Side-chain edits to a nanobody against an acyl carrier protein

The starting design is a nanobody of 112 residues, modelled against a largely helical, acidic face of an acyl carrier protein from the TACK group. Every effect on binding described here, like every structure, is a computed prediction and has not been measured. Residues are numbered sequentially along each chain, not by an antibody scheme.

Target sequence: MSSVEEKVKKIIADVFNVKPEDLKDETSFVADLRAKSADVVELIALLEEEFKIEIPLSEALKNRTVGDACRYIERKISGG

Starting design: EVQLVESGGGLVQAGGSLRLSCVASGITLEKHLNAWYRQPPGNERDWVATIFNKRTYYADSVKGRFTVSRDNAKNTLYLQMNSLEPEDTATYYCWDRRNKIWGQGTLVTVSS

Predicted complex (target, then binder):
Amino acid sequence: MSSVEEKVKKIIADVFNVKPEDLKDETSFVADLRAKSADVVELIALLEEEFKIEIPLSEALKNRTVGDACRYIERKISGG
Amino acid sequence: EVQLVESGGGLVQAGGSLRLSCVASGITLEKHLNAWYRQPPGNERDWVATIFNKRTYYADSVKGRFTVSRDNAKNTLYLQMNSLEPEDTATYYCWDRRNKIWGQGTLVTVSS
């Protein structure tokens, strides 16, 4: 429902070749989506451009799930 | 019709430098996400560096030694590789995300 959540899920789905509606908050990047470092960098680059924010790799790697990523982006755009 | 062609690979001594080029034809690289990957002999293809707009990103193993750049007038992606080590030996590929195409690769061999 959130505009931010919708955009984040669309970008994640595009990177991992899945449908946005198949992504759940608990979907794991490593266990479920089989993310490799290149996937993480691609995702970071697309999210930084979409939201005009900086996402240090060290911070990005702390986000285990899709829900974690959405909450992270919401924090970054709302103040910090 | 649409292709990426890498060049600049070769044999170099450890500590040396090489500059790889990736010329795009049939597409424009400007403002797109482009990346360099490498495949060491007998191993999987590993990510090296990415450029998207003015932002660049590097694998930890190459950070500080490699620089990715793009010359939009020449429609060419570059990888400047300095302080080369034997573990940098690999076939290097360029990648264009928008069109999801790979180049055919250029071999870099770093001797000790």
């Amino acid at each position: 429902m959130s505009s931010v959540e919708e955009k984040v899920k669309k970008i994640i789905a595009d990177v991992f070749n899945v449908k946005p509606e198949d992504l759940k908050d608990e979907t794991s990047f490593v266990a479920d989506l089989r993310a490799k470092s290149a996937d993480v960098v691609e995702l970071i680059a697309l999210l930084e451009e979409e939201f005009k924010i900086e996402i240090p790799l060290s911070e990005a790697l702390k986000n285990r799930t899709v829900g974690d990523a959405c909450r992270y982006i919401e924090r970054k755009i709302s103040g910090g | 019709e649409v292709q990426l062609v890498e060049s600049g690979g070769g044999l170099v001594q450890a500590g040396g430098s090489l500059r790889l080029s990736c010329v795009a034809s049939g597409i424009t690289l400007e403002k797109h996400l482009n990346a360099w990957y490498r495949q060491p002999p007998g191993n999987e293809r590993d990510w090296v560096a990415t450029i998207f707009n003015k932002r660049t990103y590097y694998a930890d193993s190459v950070k500080g030694r490699f620089t990715v750049s793009r010359d939009n007038a020449k429609n060419t992606l570059y990888l400047q590789m300095n302080s080369l080590e034997p573990e940098d030996t690999a076939t290097y590929y360029c990648w264009d995300r928008r069109n999801k195409i790979w180049g055919q690769g250029t071999l870099v061999t770093v001797s000790s």

The binder's framework residues Tyr37 and Trp47 rest against target Ala38, with Trp47 also reaching Val41. Leu33, in CDR1, lies against target Glu42. CDR2 follows the same helix: Phe52 covers target Ala45, Leu46 and Glu49, Asn53 hydrogen-bonds to Glu49, and Arg55 forms a salt bridge with Glu48 and a hydrogen bond to the backbone of Ile53. Tyr57 lies over target Val41 and Ala45 while hydrogen-bonding to Glu48. In CDR3, Arg97 pairs with target Asp14 and Glu42 and leans on Leu46, and Lys100 hydrogen-bonds to target Asn17. Each candidate is made from the running best, initially this design, and all edits are to the binder.

The first candidate carries Arg55Thr and Arg97Tyr, and is predicted to be impaired in binding relative to the running best. It cannot be placed reliably on the target, so its contacts are unknown. Neither new side chain is charged, and forfeiting the salt bridges to target Glu48, Asp14 and Glu42 is a plausible cause.

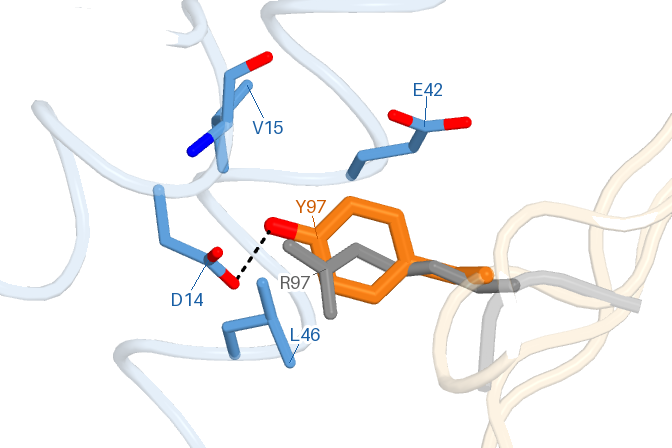
Arg97Tyr near target Asp14, Glu42 and Leu46, with the old side chain gray, the new one orange and the target's residues blue. In every panel, a dashed line is a polar contact in that particular model; the text follows the consensus of the predictions, so the two can differ.

Within the binder, the combination of Leu33Ile, Tyr57His and Arg97Tyr greatly decreases predicted affinity. No dependable binding arrangement emerges. Besides removing the charge at 97, the edits alter the branching beside target Glu42 and put a smaller, more polar ring where Tyr57 covered target Val41 and Ala45. Their effects cannot be separated.

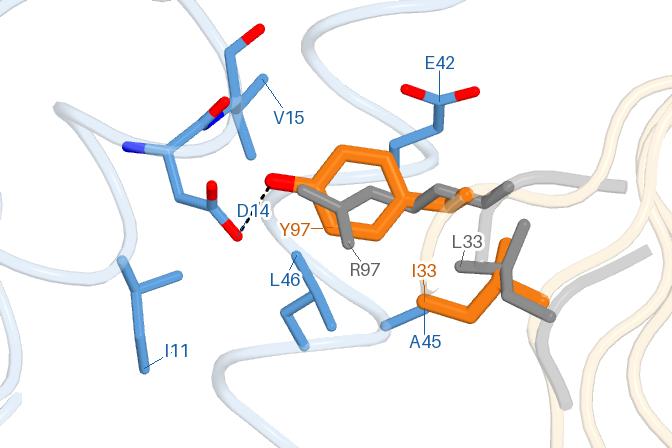
Arg97Tyr and Leu33Ile near target Asp14, Glu42, Ala45 and Leu46.

Next to the running best, the variant with Arg55Gln and Tyr57Thr is expected to bind far worse. Its position on the target is uncertain. Both original residues engaged target Glu48; glutamine cannot form a salt bridge, and threonine is probably too short to replace the ring over target Val41 and Ala45.

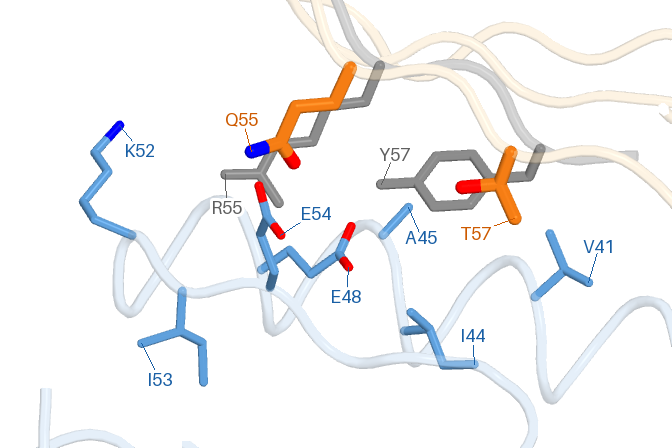
Arg55Gln and Tyr57Thr near target Val41, Ala45, Glu48 and Ile53.

Phe52Ile, Tyr57Asn and Arg97Tyr together leave the modelled hold on the target much looser. The prediction again settles on no trustworthy placement. Both rings that covered target Ala45 are gone, along with the charge facing Asp14 and Glu42, so hydrophobic and electrostatic losses may add up.

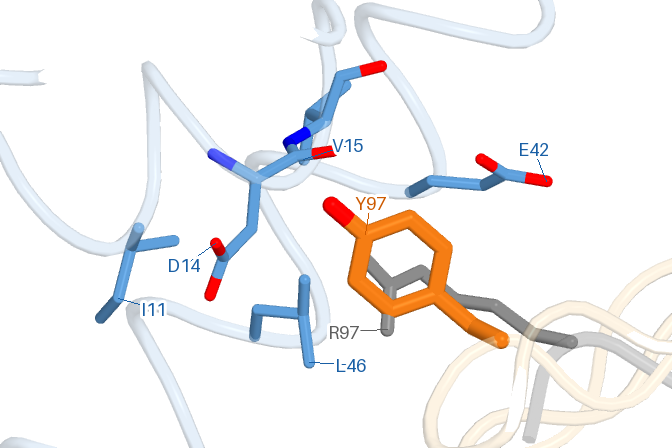
Arg97Tyr near target Asp14, Val15, Glu42 and Leu46.

All told, the candidate with Phe52Ile and Arg55Lys is predicted to bind about as well as the running best. Ile52 keeps target Ala45 but gives up Leu46 and Glu49. Lys55 retains the salt bridge to target Glu48, without arginine's close packing or backbone hydrogen bond. The charge appears to matter more than these extra contacts. The starting design remains the running best.

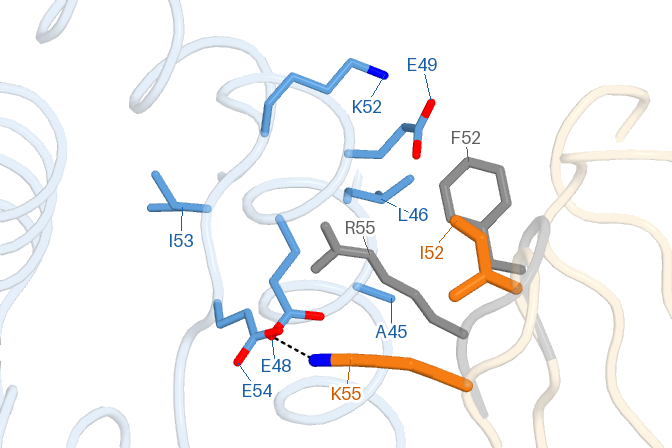
Arg55Lys and Phe52Ile near target Ala45, Leu46, Glu48 and Glu49.

Binding is next evaluated for Leu33Tyr with Phe52Met, which helps greatly in the prediction. Tyr33 keeps target Glu42 and extends to Ala45. Met52 stays on target Ala45 and Glu49 while releasing Leu46, and the binder's Asn53 now nestles against Glu49. A flexible methionine may let the loop fit the helix better, though the gain belongs to the pair. Both edits are carried forward.

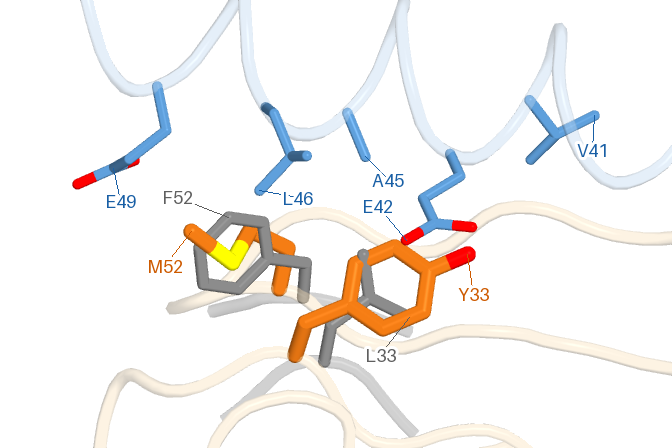
Phe52Met and Leu33Tyr near target Glu42, Ala45, Leu46 and Glu49.

Carrying Asn53Tyr, Arg55Ile and Tyr57Ile, the binder is severely impaired in predicted binding. The computed arrangement is too uncertain to read. The replaced residues supplied CDR2's polar bonds to target Glu48 and Glu49, and isoleucine side chains offer a carboxylate neither a charge nor a hydrogen bond.

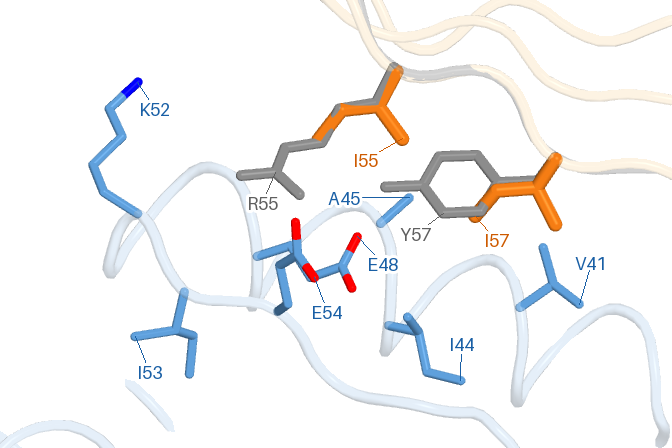
Arg55Ile and Tyr57Ile, laid onto the earlier design's pose, near target Val41, Ala45 and Glu48.

The paired Asn53Arg and Arg55Thr edits sharply decrease the binder's computed affinity. Arg53 turns the hydrogen bond with target Glu49 into a salt bridge, but lies close to the like charge of target Lys52. Thr55 makes no lasting contact, abandoning target Glu48, while the binder's Thr50 picks up target Val41. Moving the positive charge along the loop apparently does not compensate for its loss at 55.

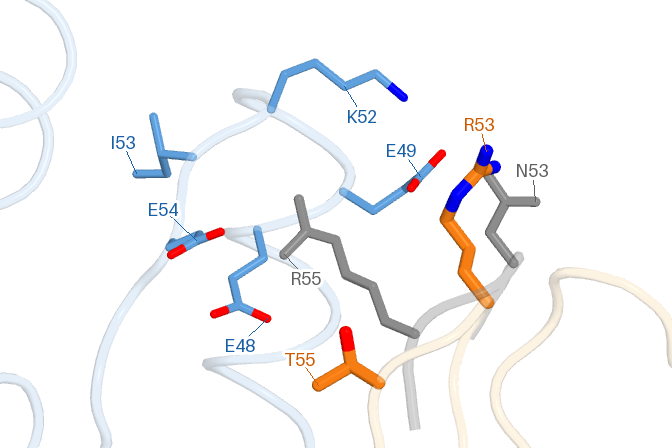
Asn53Arg and Arg55Thr near target Glu48, Glu49 and Lys52.

Compared with the running best, the variant with Tyr33Leu, Tyr57Trp and Arg97Trp is predicted to bind better. Leu33 touches target Glu42, Ala45 and Leu46. Trp57 covers target Val41 and Ala45 without tyrosine's hydrogen bond to Glu48, and Trp97 lies against target Asp14, Glu42 and Leu46 without salt bridges. Elsewhere, Trp47 gains target Ser37 and Thr50 gains Val41, while Asn53 loosens against Glu49 and Arg55 loses its backbone bond. Broader nonpolar coverage may outweigh the polar losses. This candidate becomes the running best.

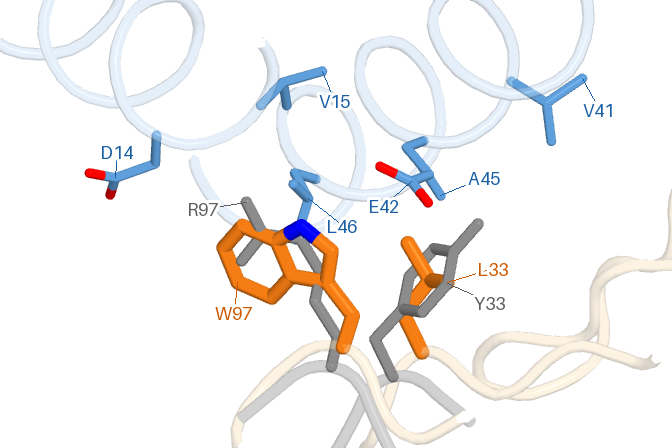
Arg97Trp and Tyr33Leu near target Asp14, Glu42, Ala45 and Leu46.

Trp57Tyr with Trp95Phe leaves the binder's predicted hold far looser. No reliable complex results. Trp95, in CDR3, only grazed target Glu42, and tyrosine served at 57 in earlier designs, so the contacts explain little. Trp95 may support the binder's own structure, or Trp57 may matter more in this background.

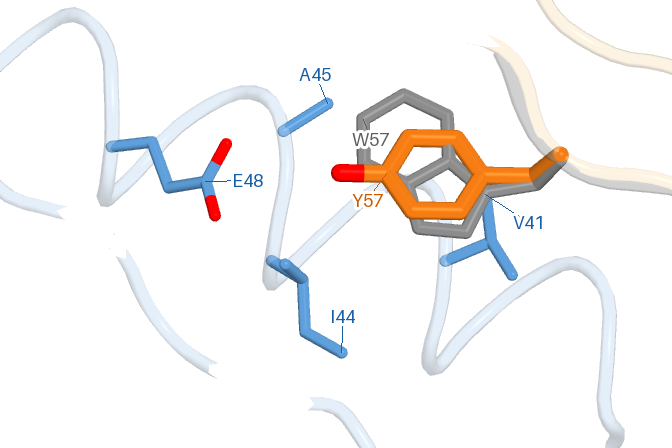
Trp57Tyr, laid onto the earlier design's pose, near target Val41, Ala45 and Glu48.

Overall, the candidate with Leu33Val, Asn53Gly and Arg55Lys is expected to bind much more weakly. Val33 trades target Glu42 for Glu49, Gly53 loses the hydrogen bond to Glu49, and Lys55 keeps the salt bridge to Glu48. The binder's Tyr37 and Thr50 now hydrogen-bond to target Glu42, while Trp47 leaves Ser37 and Thr50 leaves Val41, suggesting a shifted binder. Since Lys55 was tolerated earlier, suspicion falls on the two smaller residues.

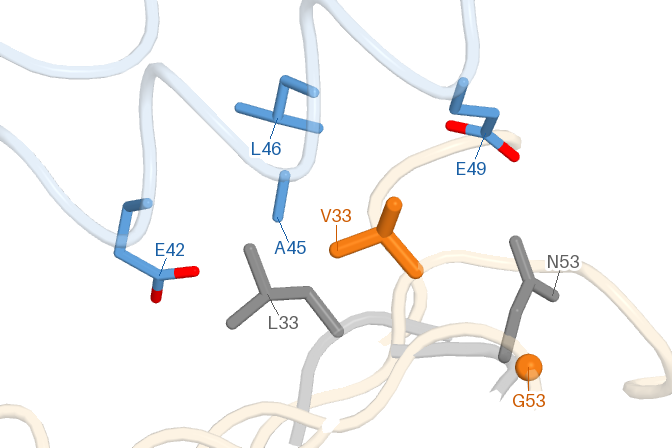
Leu33Val and Asn53Gly near target Glu42, Ala45, Leu46 and Glu49.

Evaluation of Trp97Arg with Lys100Arg shows that the pair helps predicted binding. Arg97 restores the salt bridges to target Asp14 and Glu42 and still leans on Leu46, although Leu33 slips off that residue. Lys100 had no persistent contact in the running best, whereas Arg100 also pairs with target Asp14. Charge complementarity probably suits this acidic patch better than a ring alone. Both edits are carried forward.

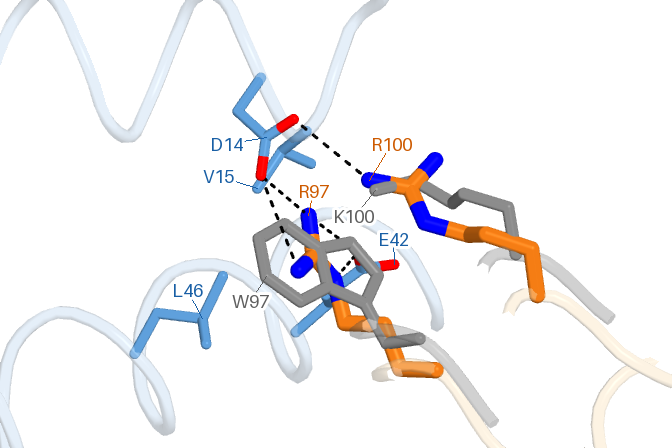
Trp97Arg and Lys100Arg near target Asp14, Glu42 and Leu46.

With Leu33Tyr and Arg97Met, the binder is heavily impaired in modelled binding. Tyr33 spreads from target Glu42 to Val41 and Ala45, Arg55 settles against Glu48, and Trp47 loses Ser37. Met97 still touches target Glu42 and Leu46 but forms no salt bridges. Tyr33 belonged to an earlier improvement, so position 97 is the likelier cause: methionine has neither arginine's charge nor tryptophan's breadth.

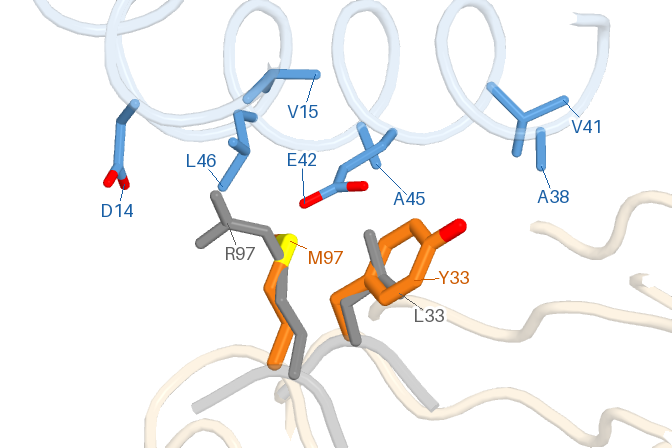
Arg97Met and Leu33Tyr near target Asp14, Val41, Glu42 and Leu46.

Introducing Met52Tyr and Trp95Arg greatly decreases the expected affinity. Tyr52 meets target Ala45 and Glu49 as methionine did, and Arg95, like tryptophan, only brushes target Glu42. These unchanged contacts do not account for the loss.

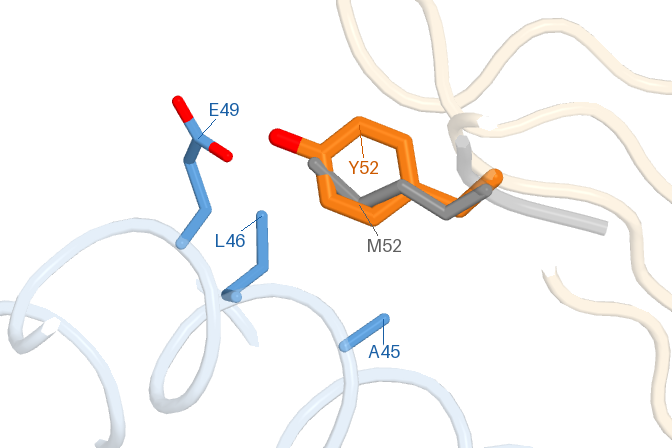
Met52Tyr near target Ala45, Leu46 and Glu49.

Beside the running best, the variant with Met52Phe and Trp57Val is predicted to bind far worse. Phe52 keeps target Ala45 but loses Glu49, and Val57 keeps Val41 but loses Ala45. Asn53's hydrogen bond to target Glu49 and Arg97's contact with Leu46 also vanish. Valine seems too small to span the patch, though the rigid ring at 52 may contribute.

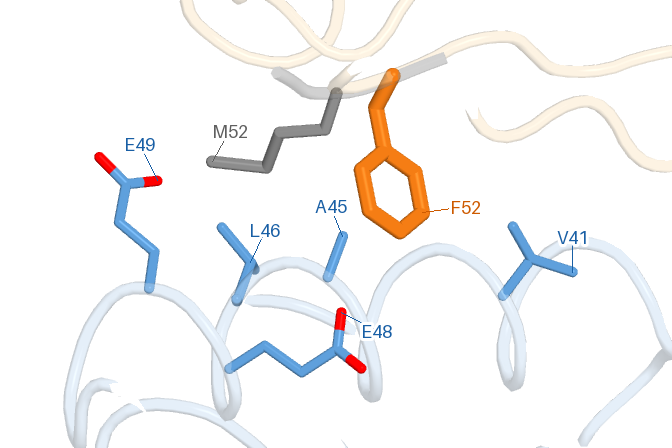
Met52Phe near target Ala45, Leu46 and Glu49.

Trp57Asp and Arg100Tyr leave the computed hold looser. Asp57 touches target Val41 but not Ala45, and brings negative charge to an acidic surface. Tyr100 reduces the salt bridge with target Asp14 to a hydrogen bond. Thr50 loses target Val41, and new contacts from Leu33 to target Leu46 and from Arg55 to Ile44 and Ala45 apparently fail to compensate.

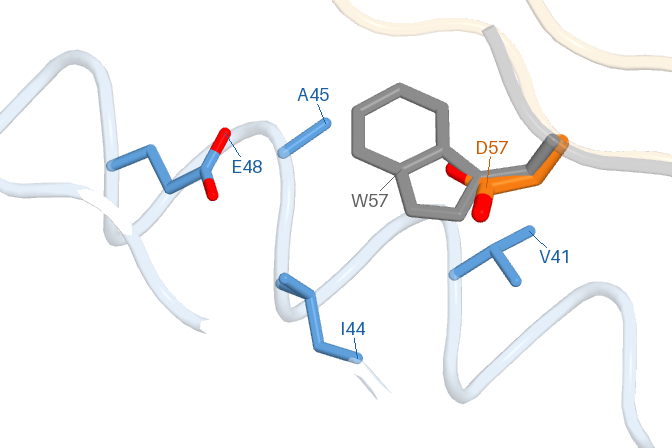
Trp57Asp near target Val41, Ile44, Ala45 and Glu48.

The best design overall is the candidate that introduced Trp97Arg and Lys100Arg. It differs from the start by Phe52Met, Tyr57Trp and Lys100Arg, has a confidently modelled interface, and is predicted to bind far better.

Final design: EVQLVESGGGLVQAGGSLRLSCVASGITLEKHLNAWYRQPPGNERDWVATIMNKRTWYADSVKGRFTVSRDNAKNTLYLQMNSLEPEDTATYYCWDRRNRIWGQGTLVTVSS

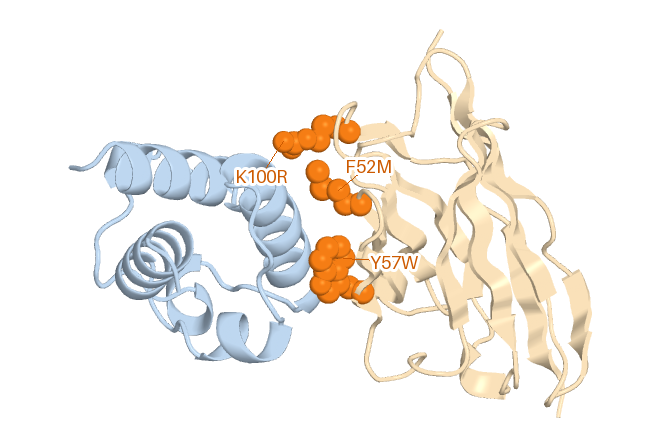
The whole final complex, with the target pale blue, the binder pale orange and the side chains that differ from the start as orange spheres.

The predictions favor a binder that covers the helix's nonpolar patch and meets the surrounding acids with positive charge. Since edits always came in combination, the preferences at single positions are inferences. A large aromatic at 57, tryptophan in the best design, spans target Val41 and Ala45, supported by Trp47, Thr50 and a flexible Met52. Leucine or tyrosine at 33 lies against target Glu42. Arginines at 97 and 100 suit target Asp14, with Arg97 also serving Glu42 and Leu46. Position 55 calls for a long positive side chain facing target Glu48, and Asn53 supplies a hydrogen bond to Glu49. The predictions argue against small or acidic residues at 57, neutral ones at 55, tyrosine or methionine at 97, positive charge at 53 beside target Lys52, and replacing Trp95, despite its slight contact with the target.